Tuning an antibody against a DUF736 protein

The target was a DUF736 domain-containing protein from Pseudomonadota. The site considered here spanned several strands and neighbouring loops, with a mix of charged, polar and nonpolar side chains.

Target sequence: MAQIGQFTRTATGYSGQLRSFGLDEQLVIIPAEPSDAKNAPDYRVYLDSEDGPEVGPAWKDASEHAGEFLSLKLDGPIFPFPIRARLFQSGDDPSSWGLHWKRPRKREDQE

Starting antibody Fv: VH: EVQLQQSGGELAKPGASVKMSCKSSGYNATLHSMHWAKQAAGAGLEWIGYIYPDDGTTAYNAAFKGKATLAADKSSSTAYMAAAALTSEDSAVYYCARLHIIYQTYWGQGTTLTVSS VL: DVLMTQAPLTLPVSLGDQASISCRSSQALQYSNGNTALEWYLQKPGQSPALLIYKASNRFSGVPDRFSGSGSGTDFTLKISRVEAEDLGVYYCFQSFYIVATFGGGTKLEIK

Backbone model:
Amino acid sequence: MAQIGQFTRTATGYSGQLRSFGLDEQLVIIPAEPSDAKNAPDYRVYLDSEDGPEVGPAWKDASEHAGEFLSLKLDGPIFPFPIRARLFQSGDDPSSWGLHWKRPRKREDQE
Amino acid sequence: EVQLQQSGGELAKPGASVKMSCKSSGYNATLHSMHWAKQAAGAGLEWIGYIYPDDGTTAYNAAFKGKATLAADKSSSTAYMAAAALTSEDSAVYYCARLHIIYQTYWGQGTTLTVSS
Amino acid sequence: DVLMTQAPLTLPVSLGDQASISCRSSQALQYSNGNTALEWYLQKPGQSPALLIYKASNRFSGVPDRFSGSGSGTDFTLKISRVEAEDLGVYYCFQSFYIVATFGGGTKLEIK
């Protein structure tokens, strides 16, 4: 996965920059309100600030090798295509978080 | 609804330690920062720090580094603030709060700590 | 850390007067889109702080419209158009825009 952004963990969520795919955008990642909906997001992602357009959901996730991270799905008019990315802590600095691009999977069912 | 319930008041001797709690309900407490503030009698509010229960990330006001320690237990939705080597200057009401940049901030009712002189 | 400076420290008023409280931050609290991460709280004696204004100018639910907030960047103002007895207490500005959040020193609104 390639790093496409850099974020800081803030008092109210995460804030940072997406710099890839012809984009240079400020994003904020804010915890979502509780919901009973199936697969409700843990976070919502906004352009610039919480007053900006919502550009996708995020979920808390984990893997054996990477530990805990956020999975993001970013989409909207400014994006050239839907972006799947993961947000990981950078090294041993708990406030520093790197956004990494997840290459799209090919369709498994190709009849 | 969001609710923050703090532990009862504490009376301590100088040099002792204290650990107070803040139990949350009505939201997913592991994903939100839990903030702590101190208010000594006749004084303003001082921000102590916050903790994110999900990964243990903390930030502290420099004035409280080495005095306060924040912790959280995800399974019980409870955040903790501990203070050691207590002096009379630590006597105060301590508040927990859930901040949310979009939605309202919720405050606990406060825990009064009295350190005898 | 961001220093939040309030003035005045004590504001004596008569009921029905207009009150104005200022807050100045040592660093800007403004997002690139112009929104501002500044809150105002009222703490009445023996109570927890209660949110009045968020994002510098938005009244929280249930807050009377005699309360108004304004300002951007580093300079902010809370106004009460006609002070009532229930408005008495200590007012704090608060920022959580930066990693280390900070309160202002407080302004005590009291009856003259």
């Amino acid at each position: 996965m390639a790093q496409i952004g850099q974020f800081t963990r803030t008092a109210t969520g995460y804030s940072g920059q997406l710099r890839s795919f012809g984009l240079d955008e400020q994003l904020v990642i804010i915890p979502a309100e509780p919901s009973d909906a199936k697969n409700a997001p843990d976070y919502r992602v906004y352009l610039d600030s919480e007053d900006g357009p919502e550009v996708g959901p995020a979920w808390k996730d984990a893997s054996e090798h990477a530990g805990e991270f956020l999975s993001l799905k970013l989409d909207g008019p400014i994006f050239p295509f839907p972006i799947r990315a993961r947000l990981f802590q950078s090294g041993d600095d708990p406030s520093s978080w790197g956004l990494h691009w997840k290459r799209p999977r090919k369709r498994e069912d190709q009849e | 609804e969001v609710q923050l319930q703090q532990s009862g008041g504490e009376l301590a001797k100088p040099g002792a330690s204290v650990k107070m709690s803040c139990k949350s309900s009505g939201y997913n407490a592991t994903l939100h920062s839990m903030h702590w503030a101190k208010q000594a009698a006749g004084a303003g509010l001082e921000w102590i720090g916050y903790i994110y229960p999900d990964d243990g990330t903390t930030a502290y006001n420099a004035a409280f580094k080495g005095k306060a320690t924040l912790a959280a237990d995800k399974s019980s939705s409870t955040a903790y603030m501990a203070a050691a080597a207590l002096t009379s200057e630590d006597s105060a009401v301590y508040y927990c709060a859930r901040l949310h940049i979009i939605y309202q901030t919720y405050w606990g009712q406060g825990t009064t700590l009295t350190v005898s002189s | 850390d961001v220093l939040m400076t309030q003035a005045p420290l004590t504001l004596p008023v008569s009921l029905g007067d207009q009150a104005s409280i200022s807050c100045r931050s040592s660093q800007a609290l403004q997002y690139s889109n112009g929104n501002t991460a500044l809150e105002w709280y009222l703490q009445k004696p023996g109570q927890s702080p209660a949110l009045l204004i968020y994002k510098a100018s938005n009244r929280f639910s249930g807050v009377p419209d005699r309360f108004s907030g304004s300002g951007s960047g580093t300079d902010f103002t809370l106004k009460i158009s006609r002070v009532e007895a229930e408005d008495l207490g200590v007012y704090y500005c608060f920022q959580s825009f930066y990693i280390v959040a900070t309160f202002g020193g407080g302004t005590k609104l009291e009856i003259k």

All structures, and all verdicts on whether binding rose, fell or held, were computed rather than measured. Antibody residues are labelled VH or VL and numbered sequentially along each chain; unlabelled residues belong to the target.

The first mutant was VH Y52L, in CDR-H2. The starting design had no reliable pose, so the tyrosine's partners were unknown. With this substitution applied, binding was expected to weaken. The mutant could not be placed reliably either, leaving no contacts to explain the result.

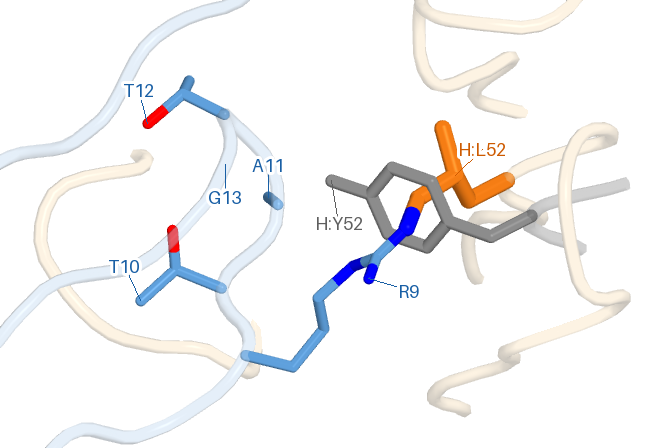
VH Y52L, with the old side chain in gray, the new one in orange and target residues R9 through G13 in blue. In every panel, a dashed line is a polar contact in that particular model; the description keeps to bonds found in a majority of the models.

VH H32Y+I102R changed CDR-H1 and CDR-H3 of the starting design, again at residues with unknown contacts. The predicted call was improved binding, and this became the best design so far. VH Y32 rested against P31, while VH R102 packed against E50 and hydrogen-bonded to its backbone. Arginine plausibly suited this acidic loop, though either substitution could have driven the gain.

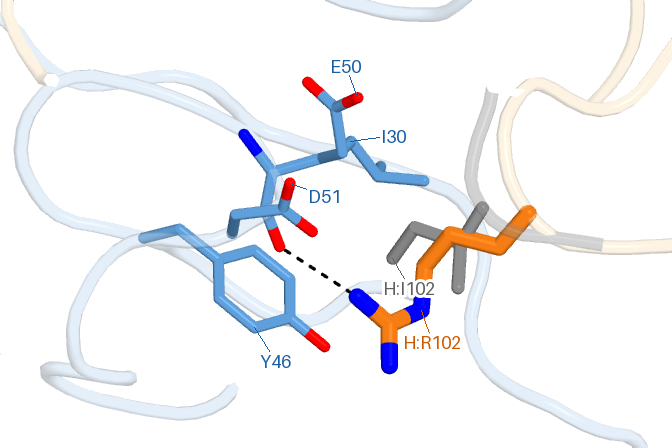
VH I102R beside target I30, Y46, E50 and D51.

VH Y52L was then tried on this new background, where the tyrosine lay against R9 and T10 and hydrogen-bonded to the backbone of T10 and G13. Versus the best design so far, it was predicted to bind far worse. No dependable pose remained. Leucine lacks both the ring and the hydroxyl, so it probably could not hold that stretch of backbone.

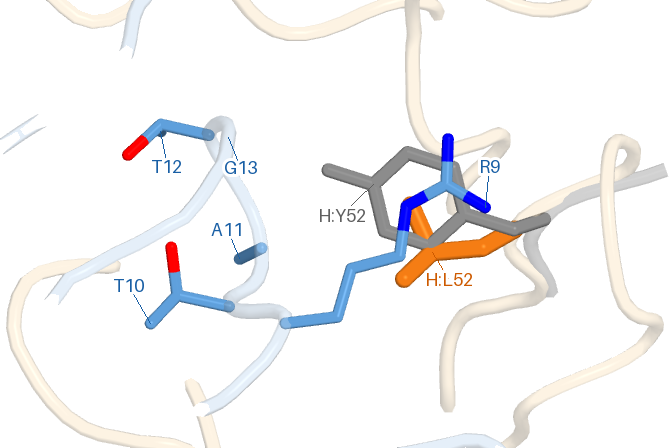
VH Y52L laid onto the earlier design's pose, near target R9 through G13.

VH Y103W replaced a CDR-H3 tyrosine that touched E33 and hydrogen-bonded to it. With tryptophan in place, modelled binding weakened sharply. The pose became uncertain, perhaps because the larger ring system fitted poorly and could not reproduce the tyrosine's hydrogen bond.

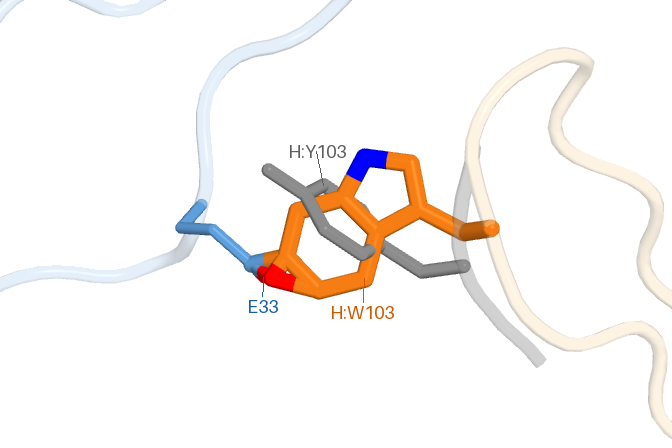
VH Y103W next to target E33.

Next came VH T30Y+L31S, in CDR-H1. The threonine's backbone had hydrogen-bonded to K60, and the leucine had nestled against P31, D42 and Y43. The prediction was a large loss of binding. The mutant had no trustworthy pose; lost nonpolar packing, added tyrosine bulk or both could have been responsible.

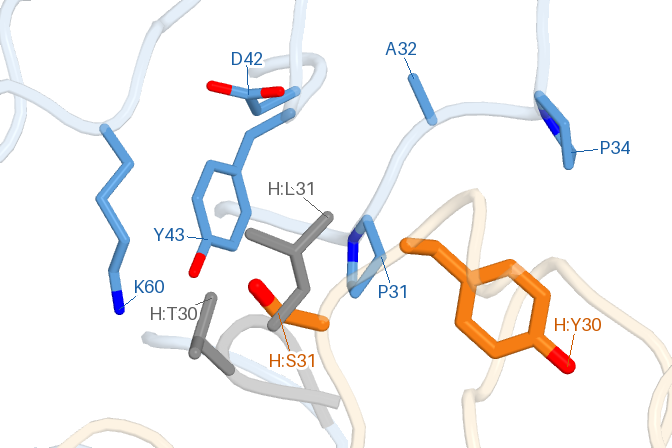
VH T30Y+L31S laid onto the earlier design's pose, near target P31, D42, Y43 and K60.

VH I101P altered a CDR-H3 residue that sat against T12, I30 and E50. Compared with the best design so far, it was predicted to bind better, and it was kept. Proline touched the same residues, so the contacts did not explain the gain. Its ring restricts the backbone and may have steadied the loop.

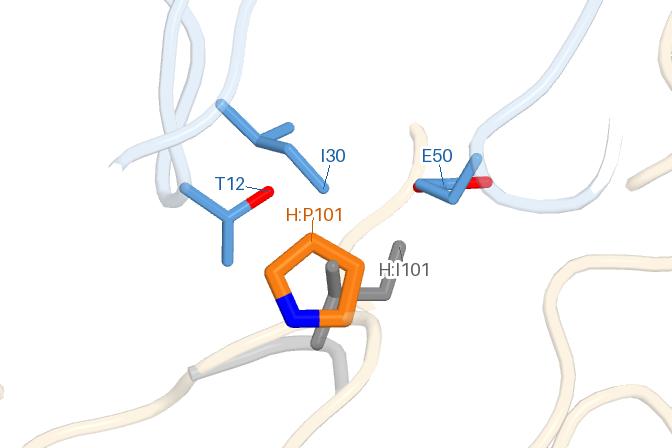
VH I101P among target T12, I30 and E50.

The next mutant combined VH L31P + VL N33I. The leucine had contacted P31, D42, Y43 and K60, while the asparagine had touched D48 and hydrogen-bonded to S49. When both were applied, binding was expected to fall steeply. VH P31 kept the leucine's partners except K60, and VL I33 made no lasting contact. Elsewhere, VH D54 lost its salt bridge to R9 and VH D55 gained one to K60, amid other polar rearrangements. Either a distorted CDR-H1 or the loss of a polar VL contact might have done the damage.

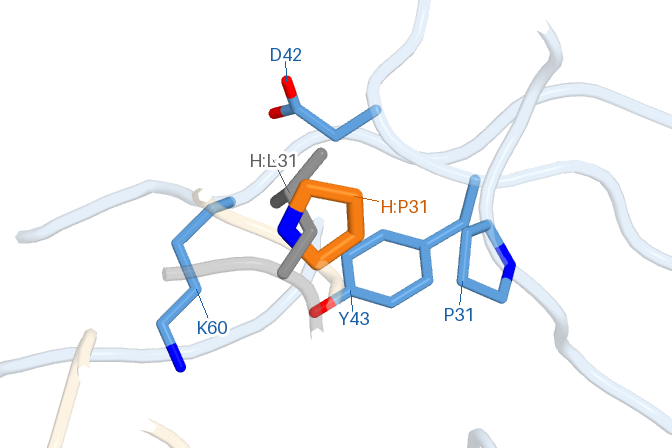
VH L31P facing target P31, D42, Y43 and K60.

VH D55S removed a CDR-H2 carboxylate that formed a salt bridge with R9. The computed verdict was essentially unchanged binding, and the aspartate stayed. Serine only grazed R9, suggesting that this salt bridge added little net benefit.

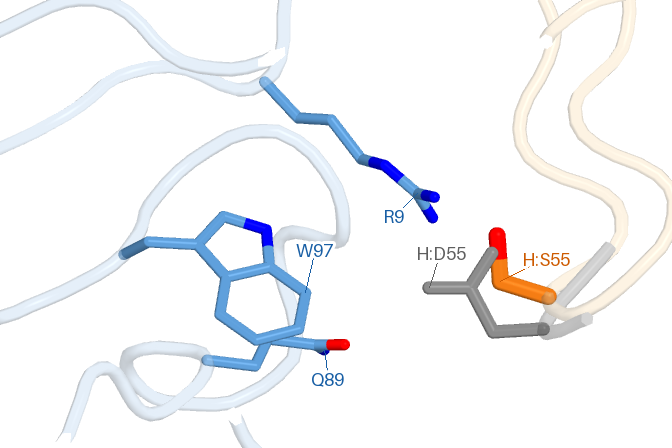
VH D55S near target R9, Q89 and W97.

VH L31Y changed only the leucine lying against P31, D42, Y43 and K60. Against the best design so far, its predicted binding was far worse. No convincing pose emerged, which suggested that this patch could not accommodate a long aromatic side chain.

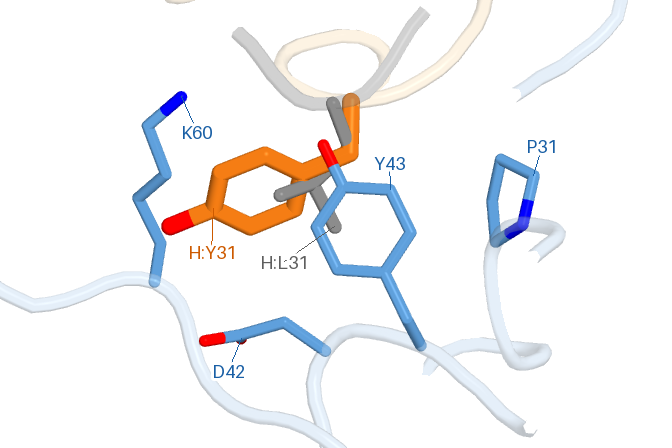
VH L31Y beside target P31, D42, Y43 and K60.

VH S33A took the hydroxyl from a CDR-H1 serine that hydrogen-bonded to the backbone of A11. With alanine there, binding was expected to strengthen, and the substitution was carried forward. Alanine merely brushed A11, and VH T30 lost its backbone hydrogen bond to K60, so the contacts offered no explanation. Possibly the serine's bond had not repaid the cost of shedding water.

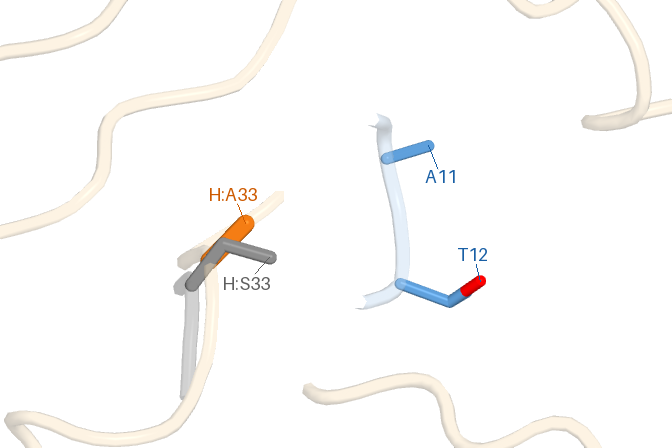
VH S33A next to target A11 and T12.

VH P53A replaced a CDR-H2 proline that had no persistent contact with the target. The predicted call was little change in binding, so it was not adopted. Alanine also stayed clear of the target. VH D55 gained packing against W97, while VL N33 and VL K55 lost theirs against D48 and E50, shifts that may have cancelled out.

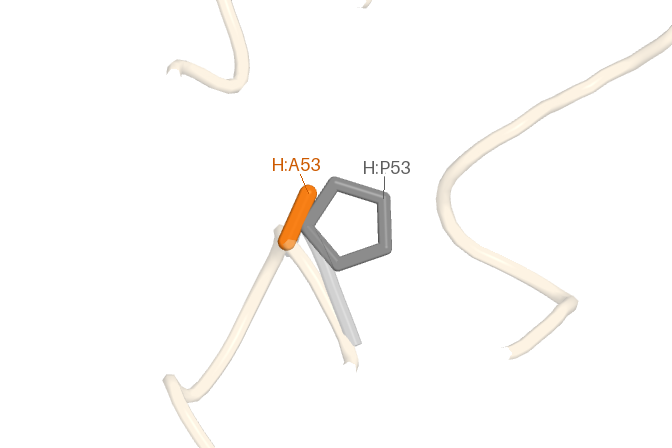
VH P53A, with no target residue close enough to be drawn.

VH Y52W+P101I changed the tyrosine that touched R9 and bonded to the T10 and G13 backbone, along with the proline resting on T12, I30 and E50. Relative to the best design so far, it was predicted to bind much worse. It had no reliable pose. Isoleucine at VH 101 had supported a pose earlier, making the bulky tryptophan the likelier culprit, although it was not tested alone.

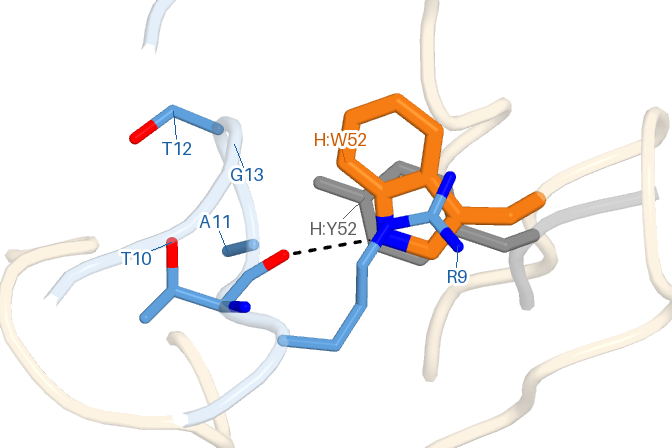
VH Y52W alongside target R9 through G13.

VH P53A+D55S+H100G joined two earlier substitutions to a new one in CDR-H3. The proline had no steady partner, the aspartate paired with R9, and the histidine lay against P31 and hydrogen-bonded to its backbone. With all three applied, modelled binding strengthened greatly, and this became the best design so far.

VH S55 hydrogen-bonded to R9, while VH A53 and VH G100 made no sustained contact. VH A33 now packed against A11, VH Y52 bonded to the A11 backbone, and VH T30 bonded to K60. In exchange, VH H35 let go of A11 and VH L31 of D42. Glycine may have let the loops settle differently. The other two substitutions had each looked neutral alone, but the gain could have required the combination.

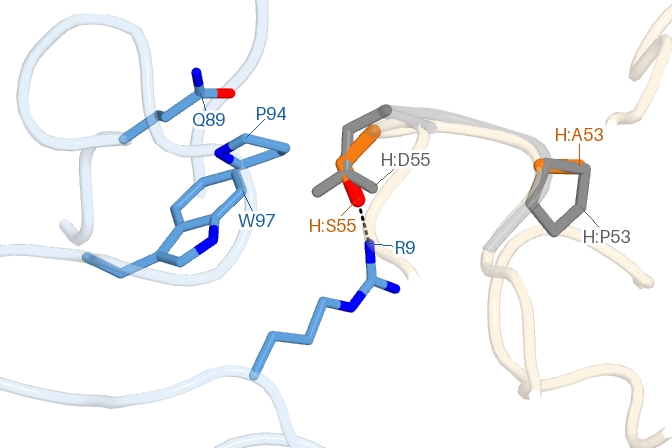
VH P53A+D55S near target R9, Q89, P94 and W97.

VH S55D+R102I + VL Q30S followed. The serine had bonded to R9, and the glutamine had no regular target contact. The arginine had leaned on I30 and hydrogen-bonded to Y46, the P31 backbone and, through its own backbone, E50. The prediction was reduced binding. VH D55 regained its R9 salt bridge and VL S30 remained unengaged, but VH I102 kept only the I30 contact. Hydrogen bonds from VH T30 to K60 and VH Y103 to D51 also vanished. Losing the arginine's polar network was a plausible, unisolated cause.

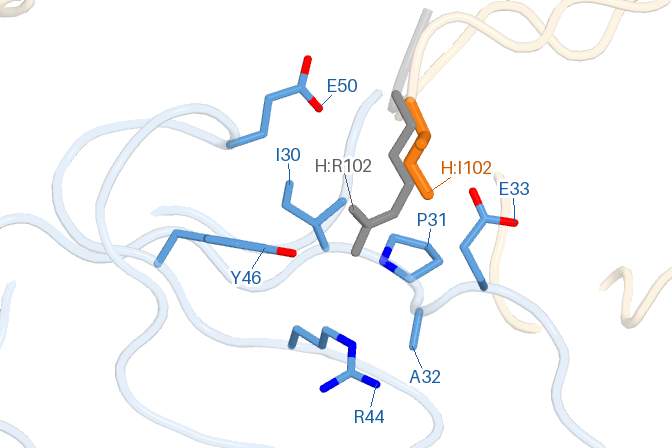
VH R102I among target I30, P31, E33, Y46 and E50.

VH Y52Q+R102S replaced the tyrosine bonded to the backbone of T10, A11 and G13, and the arginine spanning I30, P31, Y46 and E50. Versus the best design so far, computed binding was far poorer. The antibody could no longer be placed with confidence. Both replacements can form hydrogen bonds, so shape and reach probably mattered at one or both positions.

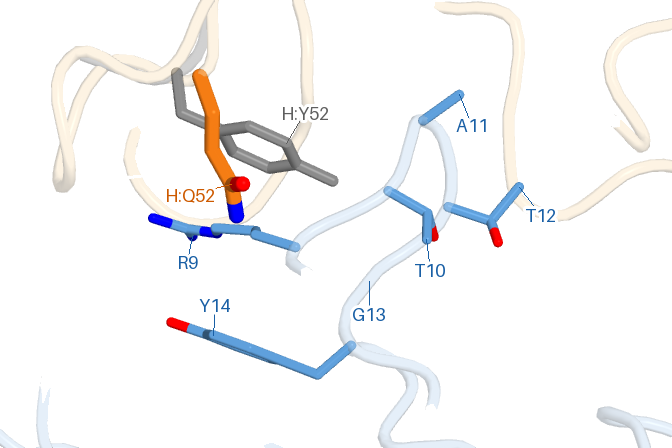
VH Y52Q laid onto the earlier design's pose, near target R9 through Y14.

VH R102E + VL Y31M reversed the charge of that same arginine and replaced a CDR-L1 tyrosine that rested on S49. Once these were applied, binding was expected to weaken markedly. VH E102 sat close to the like-charged E33, and VL M31 only skimmed S49 and D51. VH Y103 lost its bond to D51, and VL I99 its contact with T10. Repulsion likely contributed, though the lost aromatic packing may have too.

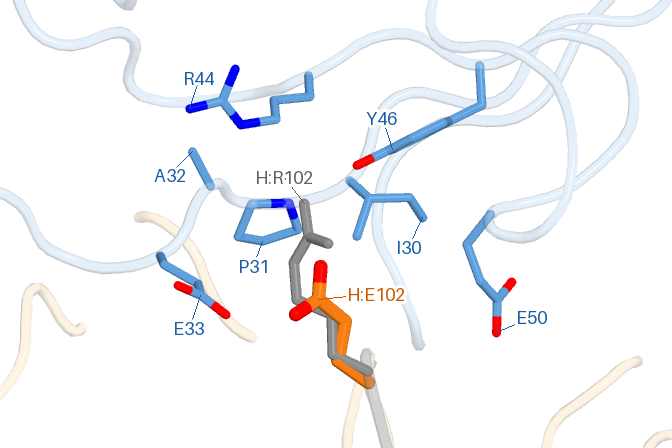
VH R102E near target I30, E33, R44, Y46 and E50.

VH P101Q exchanged the proline that now sat against T12, I30 and P31. The predicted call was weaker binding. Glutamine still touched I30 and P31 and added a hydrogen bond to the T12 backbone. However, VH R102 lost its bonds to P31 and E50, and VH A33 its packing against A11. As in the comparison with isoleucine, proline seemed to help by shaping the loop.

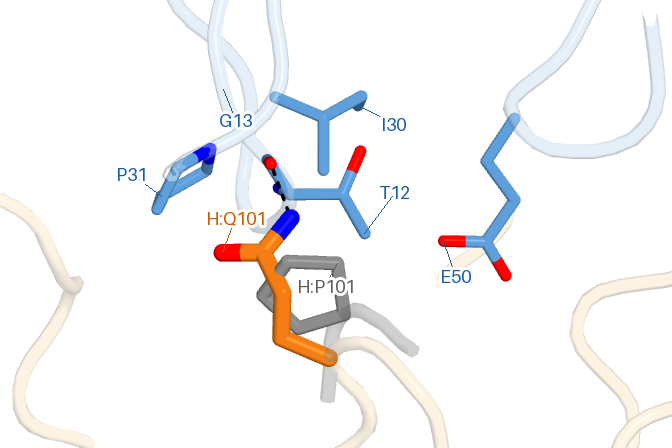
VH P101Q beside target T12, G13, I30, P31 and E50.

The best design overall carried VH H32Y+S33A+P53A+D55S+H100G+I101P+I102R, with VL unchanged. It had a confidently modelled interface and was predicted to bind far better than the start.

Final sequence: VH: EVQLQQSGGELAKPGASVKMSCKSSGYNATLYAMHWAKQAAGAGLEWIGYIYADSGTTAYNAAFKGKATLAADKSSSTAYMAAAALTSEDSAVYYCARLGPRYQTYWGQGTTLTVSS VL: DVLMTQAPLTLPVSLGDQASISCRSSQALQYSNGNTALEWYLQKPGQSPALLIYKASNRFSGVPDRFSGSGSGTDFTLKISRVEAEDLGVYYCFQSFYIVATFGGGTKLEIK

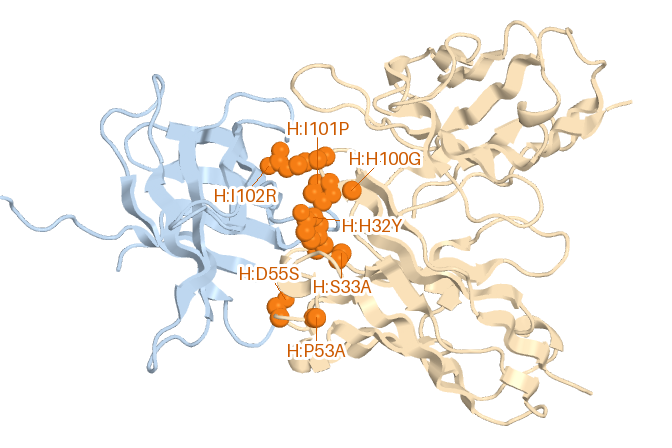
The final complex, with the target in pale blue, the antibody in pale orange and side chains that differ from the start as orange spheres.

For this target, the predictions favored a binder that gripped exposed backbone as well as side chains. Tyrosine at VH 52 held the stretch from R9 to G13, helped by VH Y50 and a small alanine at VH 33. Around target I30 and P31, the preferred packing came from leucine at VH 31 and proline at VH 101, alongside VH Y32. Arginine at VH 102 and tyrosine at VH 103 supplied hydrogen bonds beside the acidic D48 to D51 loop, which VL S32, VL N33 and VL K55 also engaged. VH D54 paired with the basic R9 and K60, and small residues at VH 53, 55 and 100 were favored as a set.

The predictions argued against leucine at VH 52, larger rings at VH 31 or 103, and giving up the proline at VH 101. Every combination that removed VH Y52 or VH R102 also fared worse, including one that put a negative charge beside target E33.